Designing a minibinder for a Natronomonas output domain

The target is a halobacterial output domain-containing protein from Natronomonas, of which the sequence used may represent a single domain. Its binding site combines the edge of a β-sheet with an adjoining helical stretch that carries several acidic residues.

Target sequence: MLMSVLGEIVEAIAEAKGVDSAELEIQLQEYVDTDAIRSLVAHQGDSWSLQFETPNHIVRVTGHNVVIVDGSERQRLA

Starting binder, 84 residues: SKYLSLQIEVVEVEDSEYKNAKEGEVVESFNNVEDKDGKRYNVPAEIVKKDGKYFVTFRIPYSKKFLLEILKALVDGGYLRFLN

Computed backbone of the complex, before any changes:
């Protein structure tokens, strides 16, 4: 079963906080356009990187299916 | 005051001044981008050398975050001009 990119971002943030993702209540749409993220991931090009802030973290998502939180790789979709 | 940062690799760099740039250097900065139809977007852009490659970085205000998809498509298609 493939996890959505938004689910992978939430998982990465939860890992950085040291909590289970099931316990994390974050509304990503408050910090970033989640529809734009889905569109970037669906785009054929993979040479992009998007960075945004949540209250306690800097999150980066790359076209190579990597989620980075506070400079540390947390999730790889493949 | 919140910003999103979109970074996209620029693959066709022929300018000799870009080739002389040091790793991590901002080689150019712009305040506006213009598409092929002449529409302008007031979005700061920087070209940075990283790992022997060149990247354009856009700082997109949260109020304009829907521009992410548009800017990516225009950069990937080679349709943006960068202006001050």
């Amino acid at each position: 079963m493939l996890m959505s990119v938004l689910g992978e971002i939430v998982e990465a943030i939860a890992e950085a906080k040291g909590v289970d993702s099931a316990e994390l209540e974050i509304q990503l749409q408050e910090y970033v356009d989640t529809d734009a993220i889905r569109s970037l991931v669906a785009h054929q090009g993979d040479s992009w990187s998007l960075q945004f802030e949540t209250p306690n973290h800097i999150v980066r998502v790359t076209g190579h299916n990597v989620v980075i939180v506070d400079g540390s790789e947390r999730q790889r979709l493949a | 005051s919140k910003y999103l940062s979109l970074q996209i690799e620029v693959v066709e760099v022929e300018d000799s001044e870009y080739k002389n740039a040091k790793e991590g250097e901002v080689v150019e900065s712009f305040n506006n981008v213009e598409d092929k139809d002449g529409k302008r977007y007031n979005v700061p852009a920087e070209i940075v050398k990283k790992d022997g490659k060149y990247f354009v970085t856009f700082r997109i205000p949260y109020s304009k975050k829907f521009l992410l998809e548009i800017l990516k498509a225009l950069v990937d298609g080679g349709y943006l001009r960068f202006l001050n």

The binder's first strand pairs with the target's strand through backbone hydrogen bonds, joining binder S5, Q7 and E9 to target Q51, S49 and S47. The binder's first helix lies against target V32, A36, S39 and L40. Every structure and every change in binding described here is a prediction, and none has been measured. All mutations are in the binder, and each mutant is built on and compared with the baseline, the best design so far.

1. K50→R/Y62→L. Binder K50 sits near the like-charged target R60, while Y62, in a loop, rests against target Y31 and hydrogen-bonds to the Q29 backbone. Predicted affinity decreases. R50 has no lasting partner, and L62 keeps the Y31 contact without the hydrogen bond. That loss may outweigh a new contact between binder L71 and target A36.

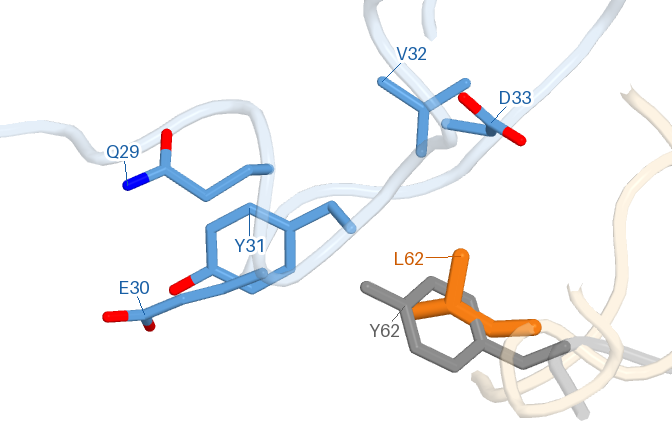
Y62→L beside target Q29, Y31 and V32, with the old side chain gray, the new one orange and target residues blue. The close-ups each come from a single predicted structure, whose polar contacts are dashed; some don't hold up in repeat predictions, and the text doesn't count them.

2. L6→I/Y62→A. L6, on the pairing strand, nestles against target L40 and L50, and Y62 holds its position at target Y31. The mutant scores below the baseline. No reliable complex emerges, so the new contacts are unknown. Alanine removes both ring and hydroxyl, and isoleucine branches closer to the backbone than leucine; either change could spoil the fit.

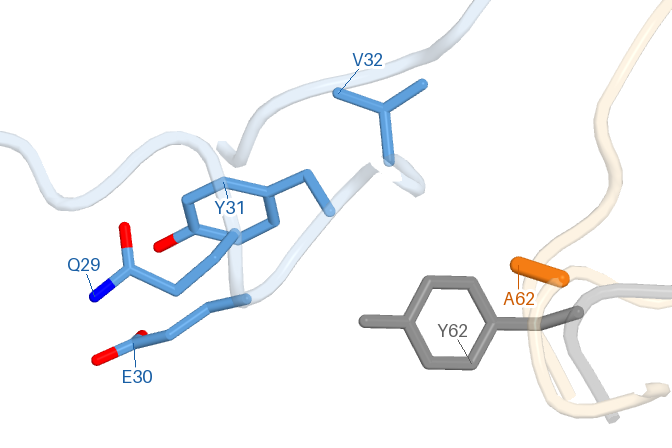
Y62→A with target Q29, E30, Y31 and V32.

3. I8→K/K72→Q. Strand residue I8 only grazes target S47 and W48, whereas helical K72 lies along target L40 and W48. The pair is predicted to weaken binding. The binder's placement becomes uncertain. A charge at 8 and an amide at 72 may be poor company for this largely nonpolar patch.

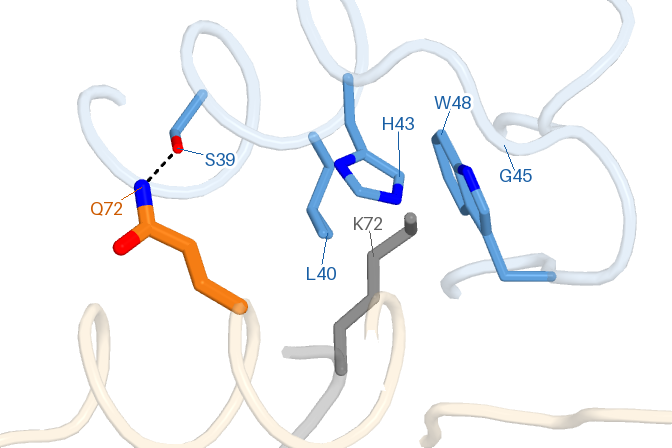
K72→Q near target S39, L40, H43 and W48.

4. L4→H/K65→R. Binder L4 contacts target V32 and F52, and K65 touches target V32 and hydrogen-bonds to the Q29 backbone. Predicted affinity is essentially unchanged. H4 retains only V32, and R65 merely brushes target D33. The lost contacts therefore seem dispensable.

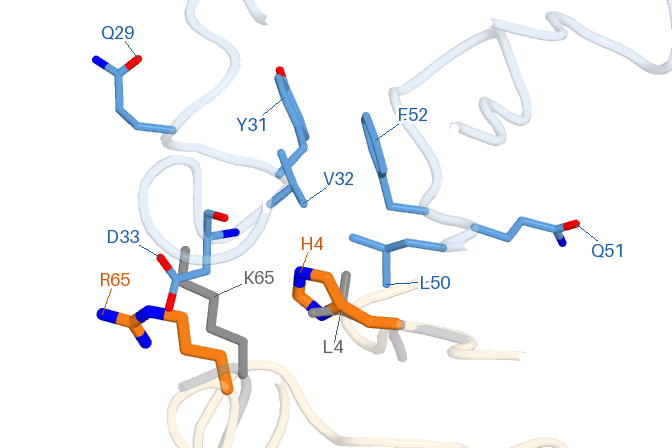
L4→H/K65→R with target Q29, V32, D33 and F52.

5. L6→Q/Q7→M. L6 covers target L40 and L50, while Q7 pairs through its backbone with target S49. This mutant underperforms in silico. Its binding mode is unresolved. Placing a polar amide against two leucines is a plausible cost, although methionine may contribute.

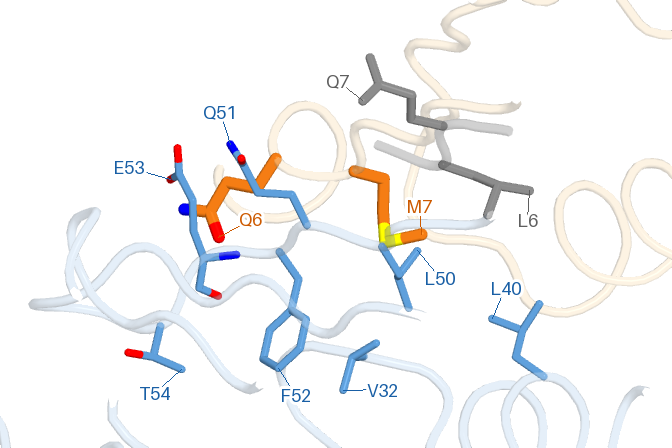
L6→Q/Q7→M laid onto the earlier design's pose, with target L40, L50 and Q51.

6. Q7→E/I8→L. Q7 forms backbone hydrogen bonding with target S49, and I8 sits at the fringe of target S47 and W48. The mutant scores about level with the baseline. E7 and L8 reproduce these contacts, as might be expected of replacements close in size to the originals.

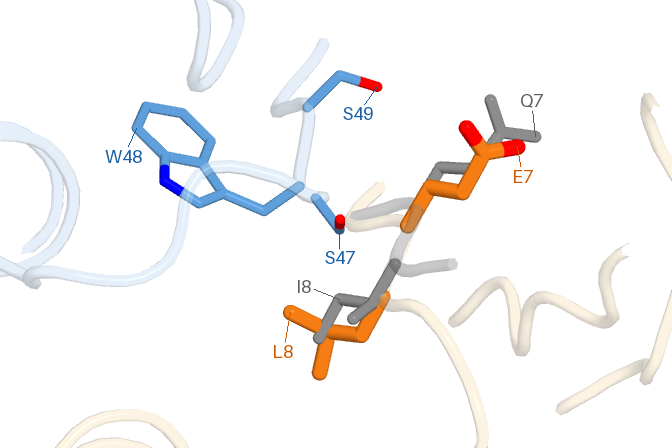
Q7→E/I8→L with target S47, W48 and S49.

7. L6→A/Q7→N. The residues replaced provide the nonpolar contact with target L40 and L50 and the backbone link to target S49. Predicted affinity decreases sharply. The model finds no dependable arrangement of the chains. Alanine probably leaves a cavity beside the target's leucines, and asparagine generally favors β-strands less than glutamine does.

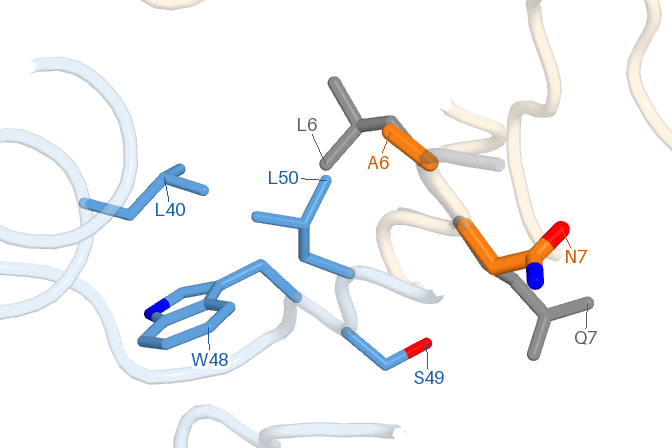
L6→A/Q7→N near target L40, W48, S49 and L50.

8. Q7→L/I8→L. Again, Q7 is paired with target S49 and I8 lightly touches target S47 and W48. The mutant scores far below the baseline. It cannot be docked with certainty. Because it differs from mutant 6 only at position 7, the gap traces to leucine replacing glutamate there. A long polar side chain seems preferred, though the backbone contact does not explain why.

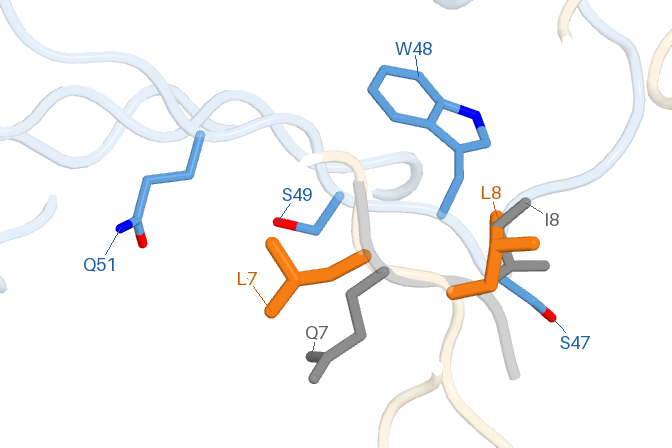
Q7→L/I8→L alongside target S47, W48, S49 and Q51.

9. K2→E/L6→F. Binder K2, in a loop, has no persistent target partner, and L6 meets target L40 and L50. Predicted affinity hardly moves. E2 also stays free, while F6 keeps both leucines and reaches target W48. Binder I8 now meets W48 too, and binder K50 no longer neighbors target R60. The site apparently accommodates an aromatic ring without rewarding it.

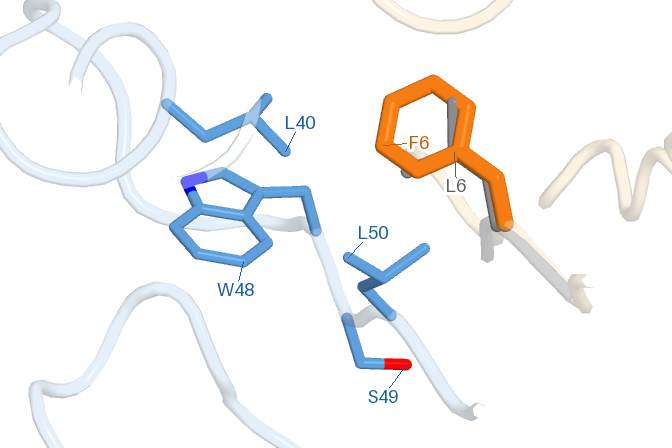
L6→F with target L40, W48 and L50.

10. K72→V/A73→D. In the binder's helix, K72 leans on target L40 and W48, and A73 makes no regular contact. The mutant outperforms the baseline in silico and replaces it. V72 contacts target S39 and L40, binder I8 settles against target W48, and D73 remains unengaged. A compact nonpolar residue may suit L40 and leave room for I8, but the two mutations are not tested separately.

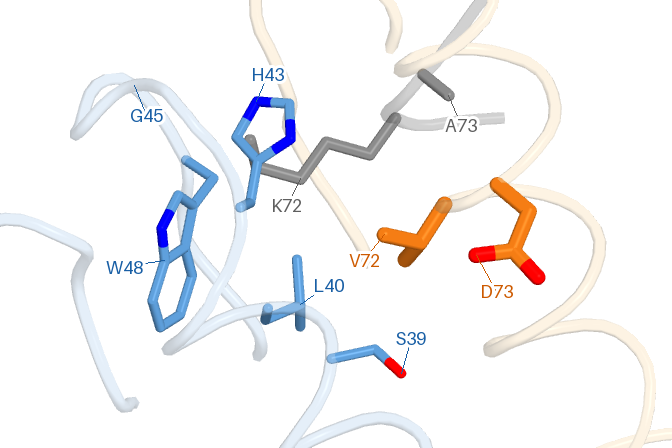
K72→V/A73→D near target S39, L40, H43 and W48.

11. E9→P/Y62→K. In the new baseline, E9 touches target S47 and hydrogen-bonds to it through both backbone and side chain; Y62 contacts target Y31 and bonds to the E53 backbone. The combination is predicted to weaken binding greatly. P9 still touches S47 but forms neither hydrogen bond, and K62 only skims E53. Proline has no backbone NH to donate, and lysine has no ring to offer Y31. A new bond from the binder's S1 backbone to target E53 evidently cannot compensate.

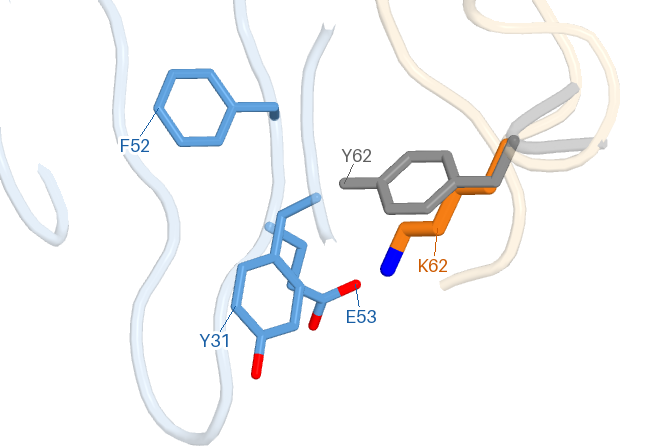
Y62→K with target Y31, F52 and E53.

12. E9→K/L68→A. E9 is bonded to target S47, and helical L68 spans target D33, A36 and L50. Predicted affinity decreases. K9 keeps only the backbone pairing, and A68 reaches only A36. Binder V75 takes over from I8 at target W48. Both the missing side-chain hydrogen bond and the emptier space beside L50 could be responsible.

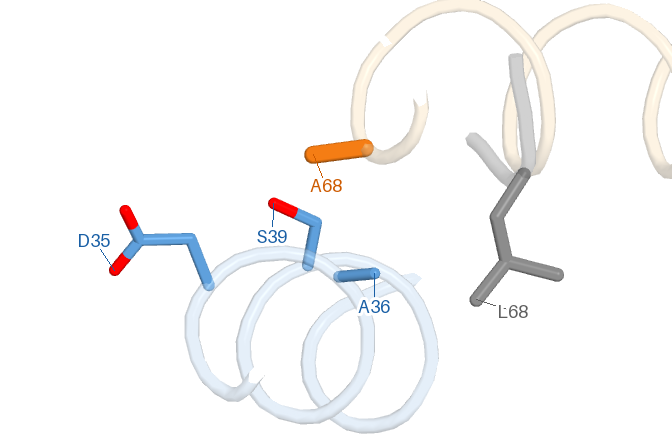
L68→A with target D35, A36 and S39, the old binder laid onto the new pose.

13. L4→I/E69→K. L4 lies against target V32 and F52. Helical E69 touches target A36 and hydrogen-bonds to S39, but sits close to the negative D33 and D35. The mutant scores far above the baseline and is carried forward. I4 contacts only V32, while K69 preserves the A36 and S39 interactions and rests against D35. Exchanging charge repulsion for complementarity is the likeliest explanation, although a contribution from I4 cannot be excluded.

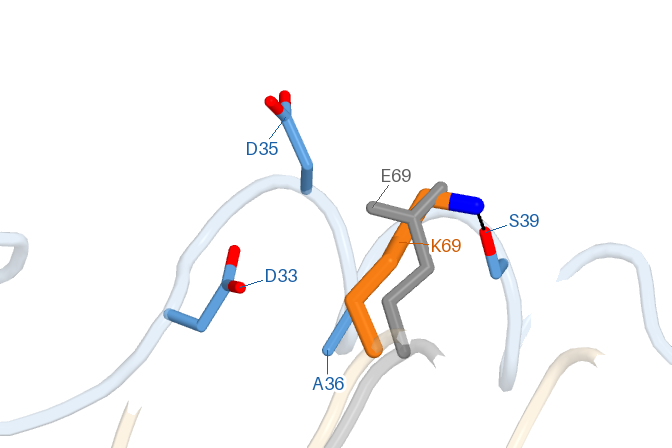
E69→K beside target D33, D35, A36 and S39.

14. S5→P/L68→F. Binder S5 pairs through its backbone with target Q51, and L68 fits among target D33, A36 and L50. Predicted affinity decreases steeply. No trustworthy geometry is obtained. Proline probably interrupts the strand pairing, and phenylalanine may be too bulky for the space that leucine fills.

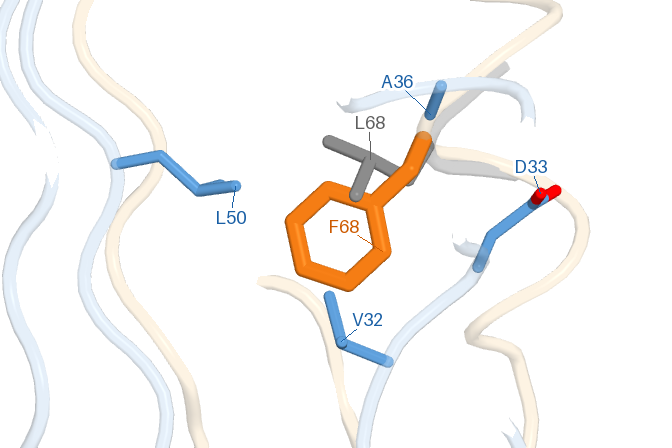
L68→F laid onto the earlier design's pose, with target V32, D33, A36 and L50.

15. E9→W/Y62→F. E9 makes its two kinds of hydrogen bond to target S47, while Y62 lies against target Y31 and now bonds to the E30 backbone. The mutant underperforms in silico. W9 keeps the backbone pairing and contact with S47, and F62 stays against Y31, but both side-chain hydrogen bonds disappear. Binder K69 also loses its bond to target S39 and I8 leaves target H43, while binder D76 gains a bond to target Q44. Aromatic surface alone seems an inadequate substitute for the polar groups.

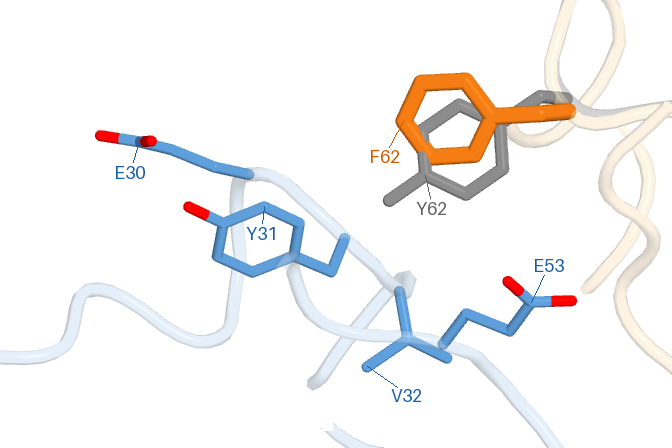
Y62→F with target E30, Y31, V32 and E53.

16. L6→T/K53→Q. L6 contacts target L40 and L50, and binder K53, on another strand, makes only glancing contact with target S47. The mutant falls far below the baseline in predicted affinity. Q53 remains peripheral. T6 retains L50 and hydrogen-bonds to the target's S49 backbone, but loses L40. Binder I8 shifts from target H43 and W48 to L40 and Q44, D76 bonds to Q44, and V72 leaves target S39. Threonine appears too small and polar to keep this cluster in place.

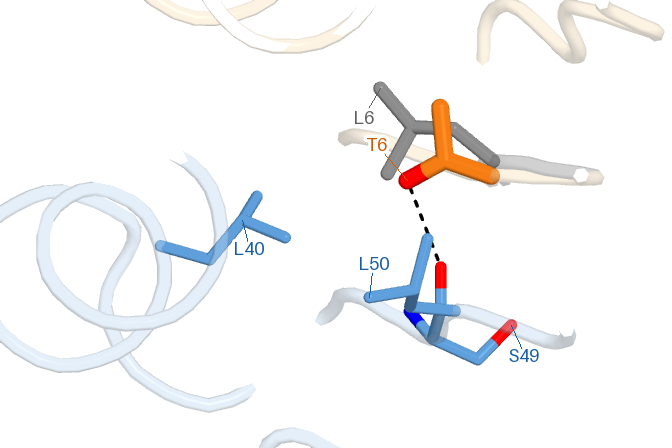
L6→T with target L40, S49 and L50.

17. L6→M/D76→A. L6 sits against target L40 and L50, and helical D76 both touches and hydrogen-bonds to target H43. These mutations are predicted to weaken binding. M6 keeps both leucine contacts, whereas A76 only grazes target Q44. Binder I8 trades target H43 for L40, and I4 reaches target L50. Losing the hold on H43 is a likely cost, though methionine's flexibility may also matter.

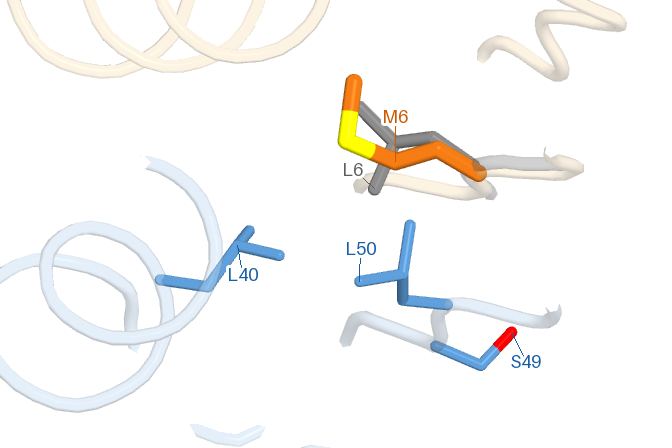
L6→M with target L40, S49 and L50.

The best design overall is mutant 13, which carries L4→I/E69→K/K72→V/A73→D. It scores far above the starting binder, and its interface is modelled with confidence.

Final sequence: SKYISLQIEVVEVEDSEYKNAKEGEVVESFNNVEDKDGKRYNVPAEIVKKDGKYFVTFRIPYSKKFLLKILVDLVDGGYLRFLN

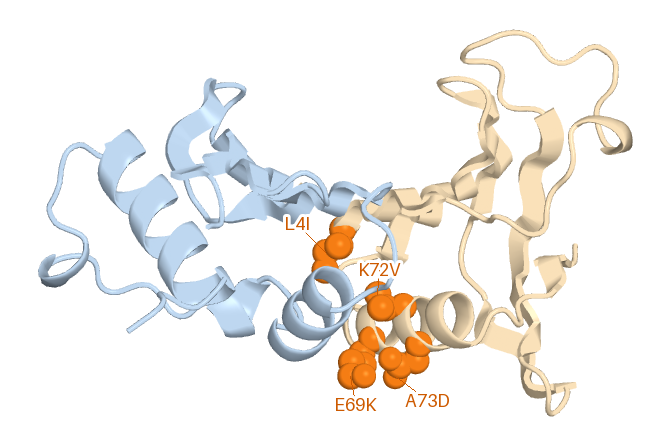
The final complex, with the target pale blue, the binder pale orange and side chains that differ from the start as orange spheres.

Since every mutant combines two changes, most single-position preferences are inferences. The predictions favor an unbroken binder strand paired with target S47, S49 and Q51, without proline at binder positions 5 or 9. They favor glutamine or glutamate over leucine at 7, and glutamate at 9 for its extra bond to S47. Binder position 6 calls for a substantial nonpolar side chain, leucine or phenylalanine, against target L40 and L50; small or polar residues there are best avoided. Around it, the favored binder residues are isoleucine at 8 against target W48, leucine at 68 against A36 and L50, and valine at 72 against L40.

At the margins, the predictions favor binder Y62, with a ring for target Y31 and a hydroxyl for the nearby backbone, and binder D76 facing target H43. Binder positions 2, 4 and 65 appear more forgiving. The largest predicted gain accompanies lysine at binder position 69, suggesting that the surface facing target D33 and D35 should offer positive charge and avoid acidic side chains.